# Mutating a two-helix minibinder against an RluA family pseudouridine synthase

A phenylalanine on a proline-rich loop offers a binder an aromatic ring to settle against. It belongs to our target, an RluA family pseudouridine synthase from Gammaproteobacteria, a kind of enzyme that converts uridine in RNA to pseudouridine. All structures and binding outcomes here come from computation, and none has been measured.

Target sequence: MISLSLDRFIHYLDDDLVVINKPAGMPSVPGKNPHFPHNLYHWLQNEMPPIYVVHRLDTNTSGLIVFARTRRAQSLISQQFQNRHINKTYFALVQGRPKQNYIEVHYPIASDWPRRPLQKLDWNTGKPCLTQLIVAENRENHTLVELHPITGRSHQLRIHCALLGLPIVGCELYATPDPGAFGRFIPPLQVSDKQLHLHAAKLEITQPTTAERLIFEATAEFMK

Starting binder, 63 residues: SKEEEKEAFEKAQEDFTDEMTDLLRKMKESSDSDDREKIEKKMEKAFERFYKAVQKYEKALKQ

This is the structural model for those sequences.
Amino acid sequence: MISLSLDRFIHYLDDDLVVINKPAGMPSVPGKNPHFPHNLYHWLQNEMPPIYVVHRLDTNTSGLIVFARTRRAQSLISQQFQNRHINKTYFALVQGRPKQNYIEVHYPIASDWPRRPLQKLDWNTGKPCLTQLIVAENRENHTLVELHPITGRSHQLRIHCALLGLPIVGCELYATPDPGAFGRFIPPLQVSDKQLHLHAAKLEITQPTTAERLIFEATAEFMK
Amino acid sequence: SKEEEKEAFEKAQEDFTDEMTDLLRKMKESSDSDDREKIEKKMEKAFERFYKAVQKYEKALKQ
């Protein structure tokens, strides 16, 4: 039933949910452009229907993503996201070196609709958000950081790291502050060939039928 | 030298990170909108300073 290609990415499977270790470069869900039908949701829906979306990762973000396999599970898992009962841990390699080992970033994020899919920082019109950053390992010109998104706004981890002057290695959207518009960022002045170094490494959720607390972990090469 | 320009950029980046971290903490502790506007203006000026440092470093890399 499930192809060997898809089976390689399945991290966990039960009657209610499937956890995928998503590769960077694969969209989580369909985009606006019908020319790009290849995404994880459609792939799963073709191979093991039914599949229901409960959250997403950015296209270039790698790591753990969960889909529901029943409408009941979708509802119950979505409630866990809404009530912040799901714990997510990301790792990123950032350019730069903070002095502090723990930093909170709480600047609200709004869609920058003239420049979609970009986001902007806007205290007055943005949605509340919170990112906790913990230094995991200092390296020569980079720092490995553990990121805890308490909220889940679009591009939150990427733009919050950029606000700190610690852009995520390989980020093509949020690197240089825009001198003409506070709260906006522009791409790096020199385009990088590097993959985005942002990985959803740990996911803790409650199984909606058994109430068992499930913990999933997956590492990326840059974490080692 | 390029090494001197790299060190200058790294210092500017560290200063920006330290300043933004401090301003974000003060923003969290702020009690009214006038204080938040003042903090945001300081953030805006930090953005301008760091952008200039980025431009200077990028020019040095191209030489």

That phenylalanine is the target's Phe182, and it meets the binder's helix 2. Helix 1 runs past the target's Gln95, the stretch from Leu163 to Leu166, and the strand around Glu104, reaching Trp123. Each trial mutates the binder and compares the result with the parent, the best design so far.

## Trial 1

What happens when binder Glu58, late in helix 2, is changed to Lys?

Prediction: The mutant comes out far ahead. Glu58 lies against the target's Leu189 and Gln190, whereas lysine keeps only Leu189. No new contact explains the gain, although the reversed charge may suit the wider surroundings. Lys58 is carried forward into the new parent.

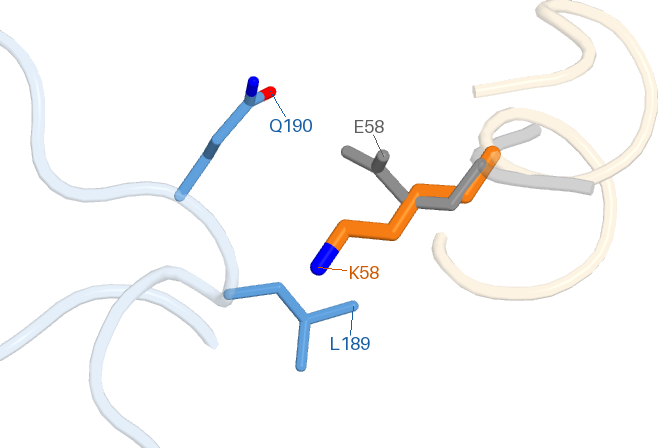
Glu58 to Lys beside target Leu189 and Gln190, with the old side chain gray, the new one orange and target residues blue, as in all the close-ups. The close-ups each come from a single predicted structure, whose polar contacts are dashed; the text goes by what most predictions agree on, which may be fewer bonds.

## Trial 2

How does the design respond to Phe16 to Trp, in helix 1?

Prediction: It ranks far worse, and Phe16 stays. The phenylalanine rests on the target's Leu164, Gly165 and Pro177. Tryptophan keeps Gly165 and hydrogen bonds to the Leu163 backbone, but leaves Leu164 and Pro177. Binder Gln13 also loses its hydrogen bond to the backbone of target Gln95. Despite some new contacts elsewhere, the larger ring seems to fit this spot poorly.

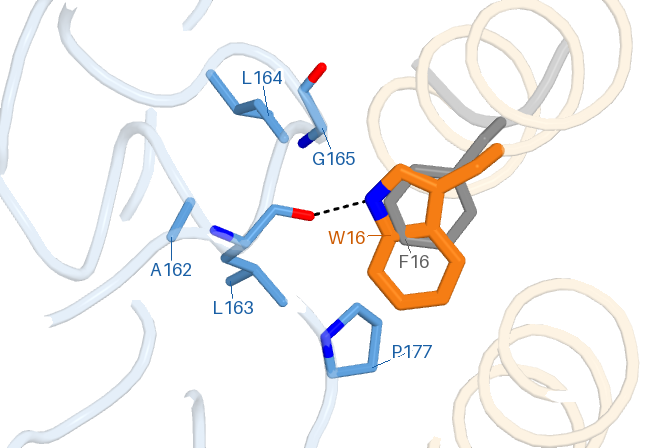
Phe16 to Trp, with target Ala162 through Gly165 and Pro177.

## Trial 3

What does Lys28 to Met do in helix 1?

Prediction: The calculation strongly disfavors it, so the parent stands. Lys28 forms a salt bridge with the target's Glu104 and leans on His106. Methionine is similarly long but uncharged, and the mutant cannot be placed reliably on the target. The charge pair probably helps locate this end of the helix.

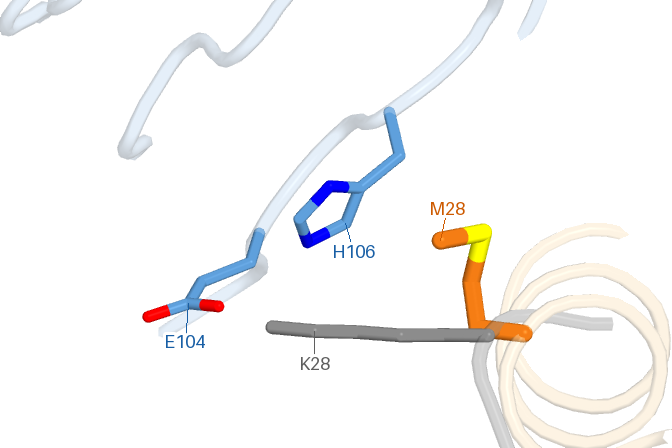
Lys28 to Met, with target Glu104 and His106.

## Trial 4

What follows from Phe47 to Leu with Tyr51 to Phe, a turn apart in helix 2?

Prediction: The pair ranks worse and is dropped. Phe47 sits among the target's Leu163, Pro177, Phe182 and Phe185, while the smaller leucine reaches only Pro177 and Phe182. At position 51, phenylalanine keeps target Pro179 but loses Ile186. Thinner hydrophobic packing is a plausible cause, though neither mutation can be singled out.

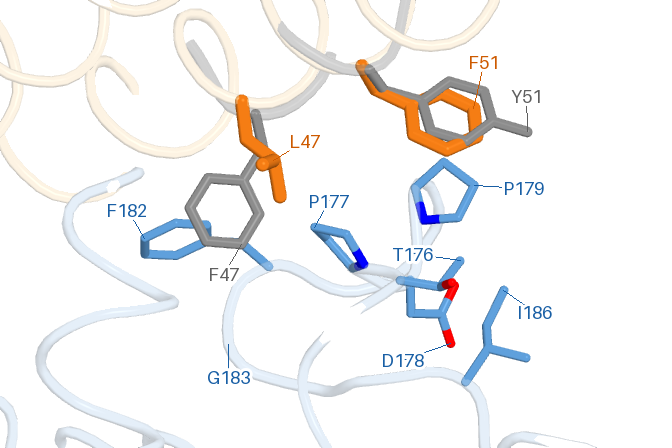
Phe47 to Leu and Tyr51 to Phe, with target residues including Pro177, Pro179, Phe182 and Ile186.

## Trial 5

How does Lys6 to Leu, early in helix 1, fare together with Tyr51 to Phe?

Prediction: This mutant falls behind the parent, which is kept. Lys6 only grazes the target's Asn141, and leucine finds no lasting partner. Phe51 again retains Pro179 without Ile186. Its presence in both this trial and the previous one makes it a suspect, but it is never tested alone.

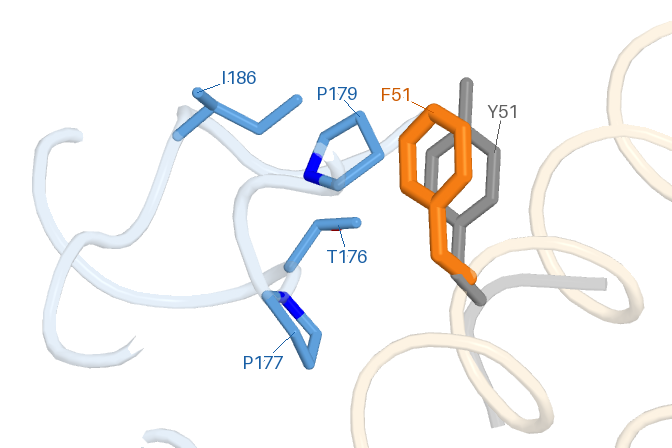
Tyr51 to Phe, with target Thr176, Pro177, Pro179 and Ile186.

## Trial 6

What is the effect of Gln13 to Arg plus Thr21 to Val, both in helix 1?

Prediction: Together they are predicted to improve binding. Gln13 hydrogen bonds to the backbones of target Gln95 and Gly165. Arginine keeps the Gly165 bond and lies against both residues. Valine keeps threonine's contact with target Ile103 and adds Gln100, while binder Thr17 loses target Pro98. Arginine's long hydrogen-bond donor may suit the backbone carbonyls, and valine's nonpolar side chain may suit the isoleucine, but the credit cannot be divided. Both mutations join Lys58 in the new parent.

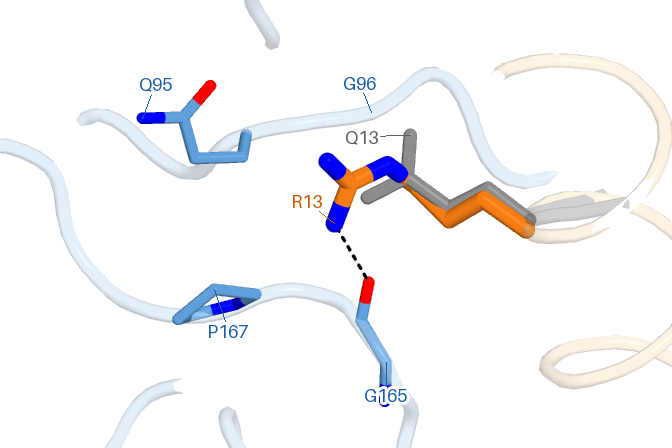
Gln13 to Arg, with target Gln95, Gly96, Gly165 and Pro167.

## Trial 7

What comes of Met27 to Tyr in helix 1 with Met43 to Val in helix 2?

Prediction: The pair is expected to destabilize the complex substantially, and both methionines stay. In the parent both touch the target's Tyr107, with Met27 also on Trp123 and Met43 on Phe182. Tyr27 instead meets Pro108 and Trp123, and Val43 meets only Trp123. Binder Met20 and Leu24 pick up Tyr107, but Leu24 loses target Leu163 and binder Asp18 loses a hydrogen bond to target Gln100. Pairing a rigid ring with a short side chain appears to disturb the fit well beyond the mutated positions.

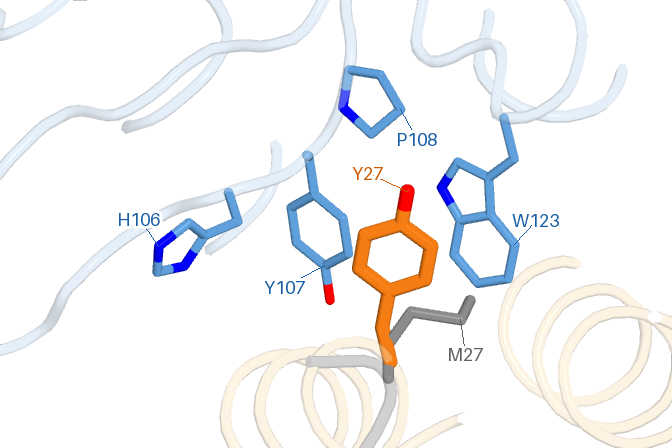
Met27 to Tyr, with target His106, Tyr107, Pro108 and Trp123.

## Trial 8

Does Arg36 to Lys, early in helix 2, change the ranking?

Prediction: It ranks about level with the parent, which keeps Arg36. Both side chains lie against the target's Trp123. A long, positively charged side chain generally pairs well with an indole ring, and either seems to serve here.

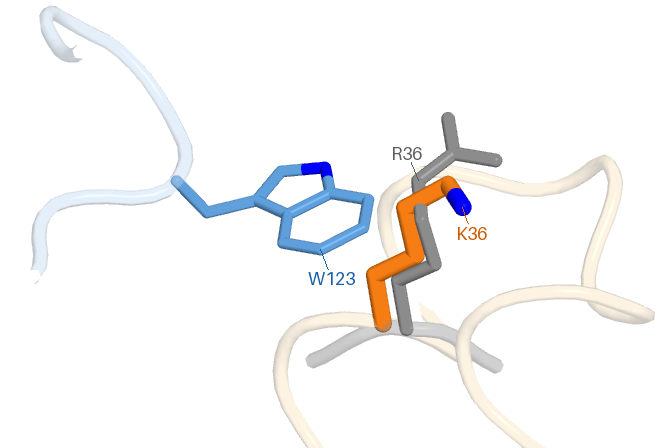
Arg36 to Lys, with target Trp123.

## Trial 9

Where do Glu44 to Lys and Val54 to Thr, both in helix 2, leave the design?

Prediction: The calculation has no real preference, so neither is adopted. Glu44 rests on the target's Phe182, while lysine merely brushes it and Pro179. Val54's contact with target Thr176 likewise becomes faint with threonine. Loosening these contacts appears to cost little.

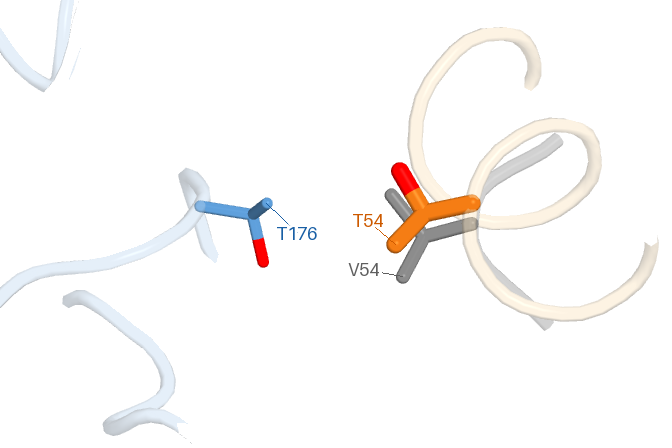
Val54 to Thr, with target Thr176.

## Trial 10

What results from Phe47 to Trp with Glu48 to Tyr, neighbors in helix 2?

Prediction: The ranking is essentially unchanged, and the parent stays. Tryptophan keeps all of Phe47's partners, adds target Gly183, and hydrogen bonds to the backbones of Asp178 and Ala181. Tyr48 touches target Pro179, as glutamate does. Among other shifts, binder Glu40 loses its hydrogen bond to target Tyr107, and binder Phe16 leaves Pro177. There is room for the larger ring, but gains and losses may cancel.

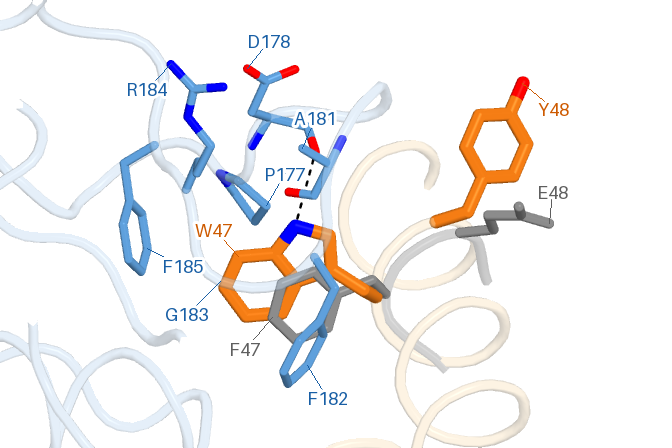
Phe47 to Trp and Glu48 to Tyr, with target Pro177, Asp178 and Ala181 through Phe185.

## Trial 11

What does Lys62 to Tyr do at the end of helix 2?

Prediction: Binding is predicted to stay about the same, and Lys62 remains. The lysine has no persistent target partner, whereas tyrosine hydrogen bonds to the target's Gln190. A bond at an exposed edge competes with water, which may be why it adds so little.

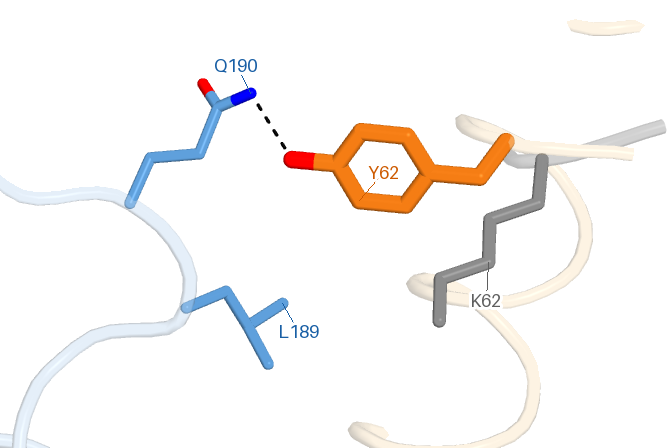
Lys62 to Tyr, with target Leu189 and Gln190.

## Trial 12

How does the calculation treat Leu24 to Asp in helix 1 with Tyr51 to Ser in helix 2?

Prediction: The mutant comes out roughly even and is not carried forward. Leu24 touches the target's Val105, His106 and Leu163. Aspartate instead hydrogen bonds to His106, including its backbone, and meets Tyr107. Ser51 keeps target Pro179 and trades Ile186 for Pro177. Binder Met20 leaves Leu163 and gains a backbone hydrogen bond with Tyr107. New polar bonds may offset the lost hydrophobic packing. In this combination, at least, position 51 needs neither a ring nor the Ile186 contact.

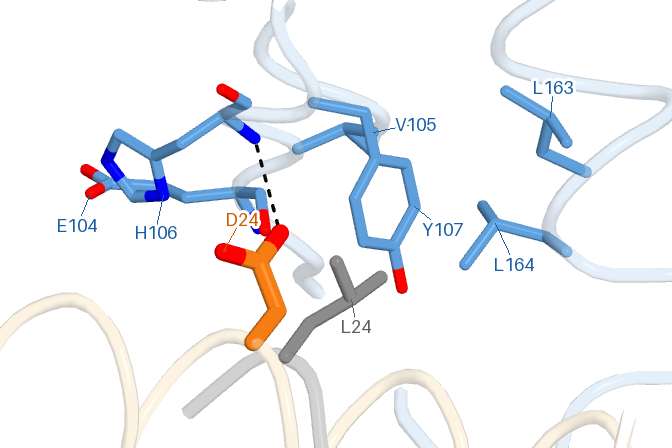
Leu24 to Asp, with target Glu104 through Tyr107, Leu163 and Leu164.

## Trial 13

What happens with Glu44 to Asp and Glu48 to Asp in helix 2?

Prediction: The pair is neither favored nor disfavored, so the glutamates stay. Asp44 still touches the target's Phe182, but the shorter Asp48 hardly reaches Pro179, and binder Tyr51 loses target Ile186. Side-chain length seems to matter little at these flanking positions.

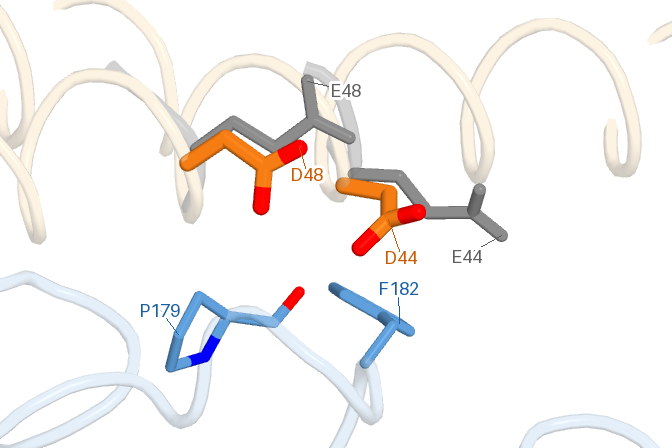
Glu44 to Asp and Glu48 to Asp, with target Pro179 and Phe182.

## Trial 14

How do Phe16 to Met in helix 1 and Val54 to Asn in helix 2 fare?

Prediction: They are predicted to impair binding and are set aside. Methionine keeps the target's Leu164 and Gly165 but misses Pro177, while asparagine lets go of Thr176. Elsewhere, binder Leu24 loses target Leu163 and binder Lys58 loses Leu189. Together with Trial 2, this suggests that phenylalanine's shape suits position 16, although Asn54 may share the blame.

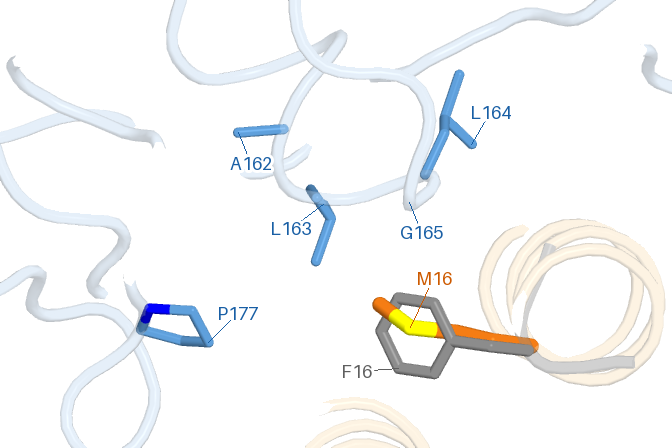
Phe16 to Met, with target Ala162 through Gly165 and Pro177.

## Trial 15

What is the effect of Met43 to Lys with Tyr51 to Asp, both in helix 2?

Prediction: The mutant lands far behind, leaving the parent in place. Met43 normally meets the target's Tyr107 and Phe182, and Tyr51 meets Pro179 and Ile186. The mutant has no dependable modelled pose, so its contacts are unknown. Putting charges against these largely nonpolar surfaces is probably costly, but either mutation could be responsible.

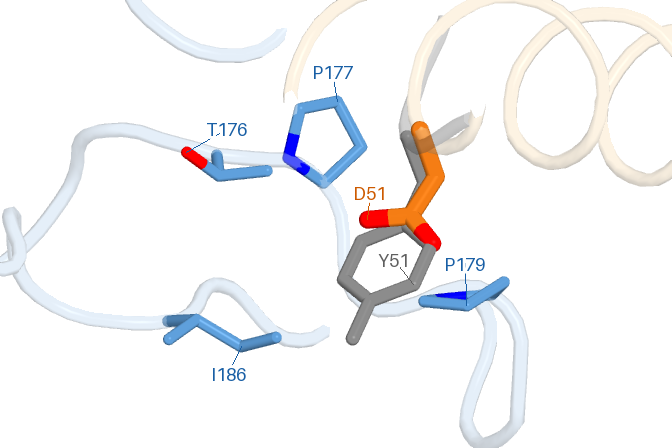
Tyr51 to Asp, with the variant laid onto the parent's pose beside target Thr176, Pro177, Pro179 and Ile186.

## Trial 16

What does Arg13 to Glu do in helix 1?

Prediction: The calculation heavily disfavors it, and Arg13 stays. Arginine lies against the target's Gln95 and hydrogen bonds to the Gly165 backbone, whereas glutamate makes no lasting contact. The binder shifts, and its Lys6, Phe16 and Met20 lose target Asn141, Pro177 and Leu163, respectively. Glutamine and arginine can both donate hydrogen bonds to backbone carbonyls. A charged glutamate cannot, which may explain the difference.

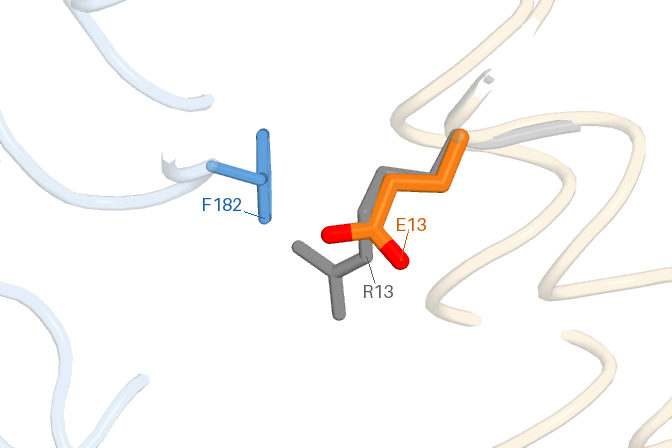
Arg13 to Glu, with the old binder laid onto the new pose and target Phe182 drawn.

## Trial 17

Where does Met43 to Ile, in helix 2, rank?

Prediction: It ranks about the same, so Met43 is retained. Isoleucine keeps the target's Phe182 but gives up Tyr107. Binder Leu24 moves onto Tyr107, leaving target Val105 and His106. The position seems to accept another sizable nonpolar side chain, perhaps because Leu24 compensates.

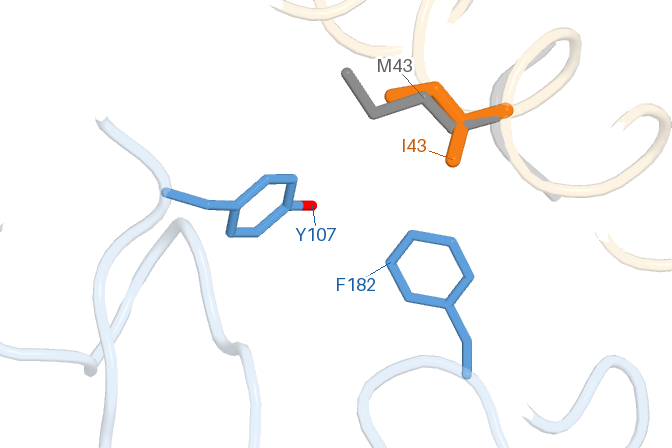
Met43 to Ile, with target Tyr107 and Phe182.

## The best design

The best design is the one from Trial 6, carrying Gln13 to Arg, Thr21 to Val and Glu58 to Lys. It ranks far better than the start, and its interface is predicted with confidence.

Final sequence: SKEEEKEAFEKAREDFTDEMVDLLRKMKESSDSDDREKIEKKMEKAFERFYKAVQKYKKALKQ

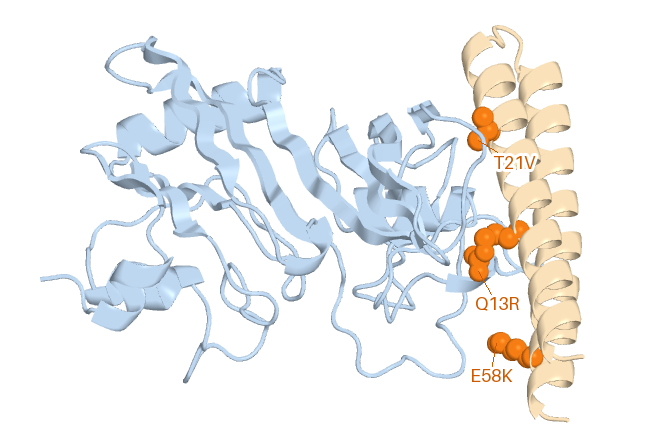
The whole final complex, with the target pale blue, the binder pale orange and the side chains that differ from the start shown as orange spheres.

## What this target wants from a binder

On helix 1, the predictions favor a hydrogen-bond donor at position 13 facing the target's Gly165 backbone, phenylalanine at 16 against Leu164 and Pro177, and lysine at 28 opposite Glu104. These have the clearest support, since single mutations to Glu13, Trp16 or Met28 each bring a large predicted loss. Valine at 21, beside target Ile103, is favored together with Arg13.

On helix 2, they favor lysine over glutamate at 58 and accept methionine or isoleucine at 43, against target Phe182. Paired mutations suggest keeping an aromatic ring at 47, among target Leu163, Pro177, Phe182 and Phe185. Binder positions 36, 44, 48 and 62 tolerate the changes tried, with no predicted gain even from added hydrogen bonding at the edge.

The predictions also argue against Tyr27 with Val43, Lys43 with Asp51, Met16 with Asn54, and both combinations containing Phe51. Overall, they favor well-fitted nonpolar side chains around the target's Leu163, Pro177 and Phe182, flanked by polar anchors at Gly165 and Glu104.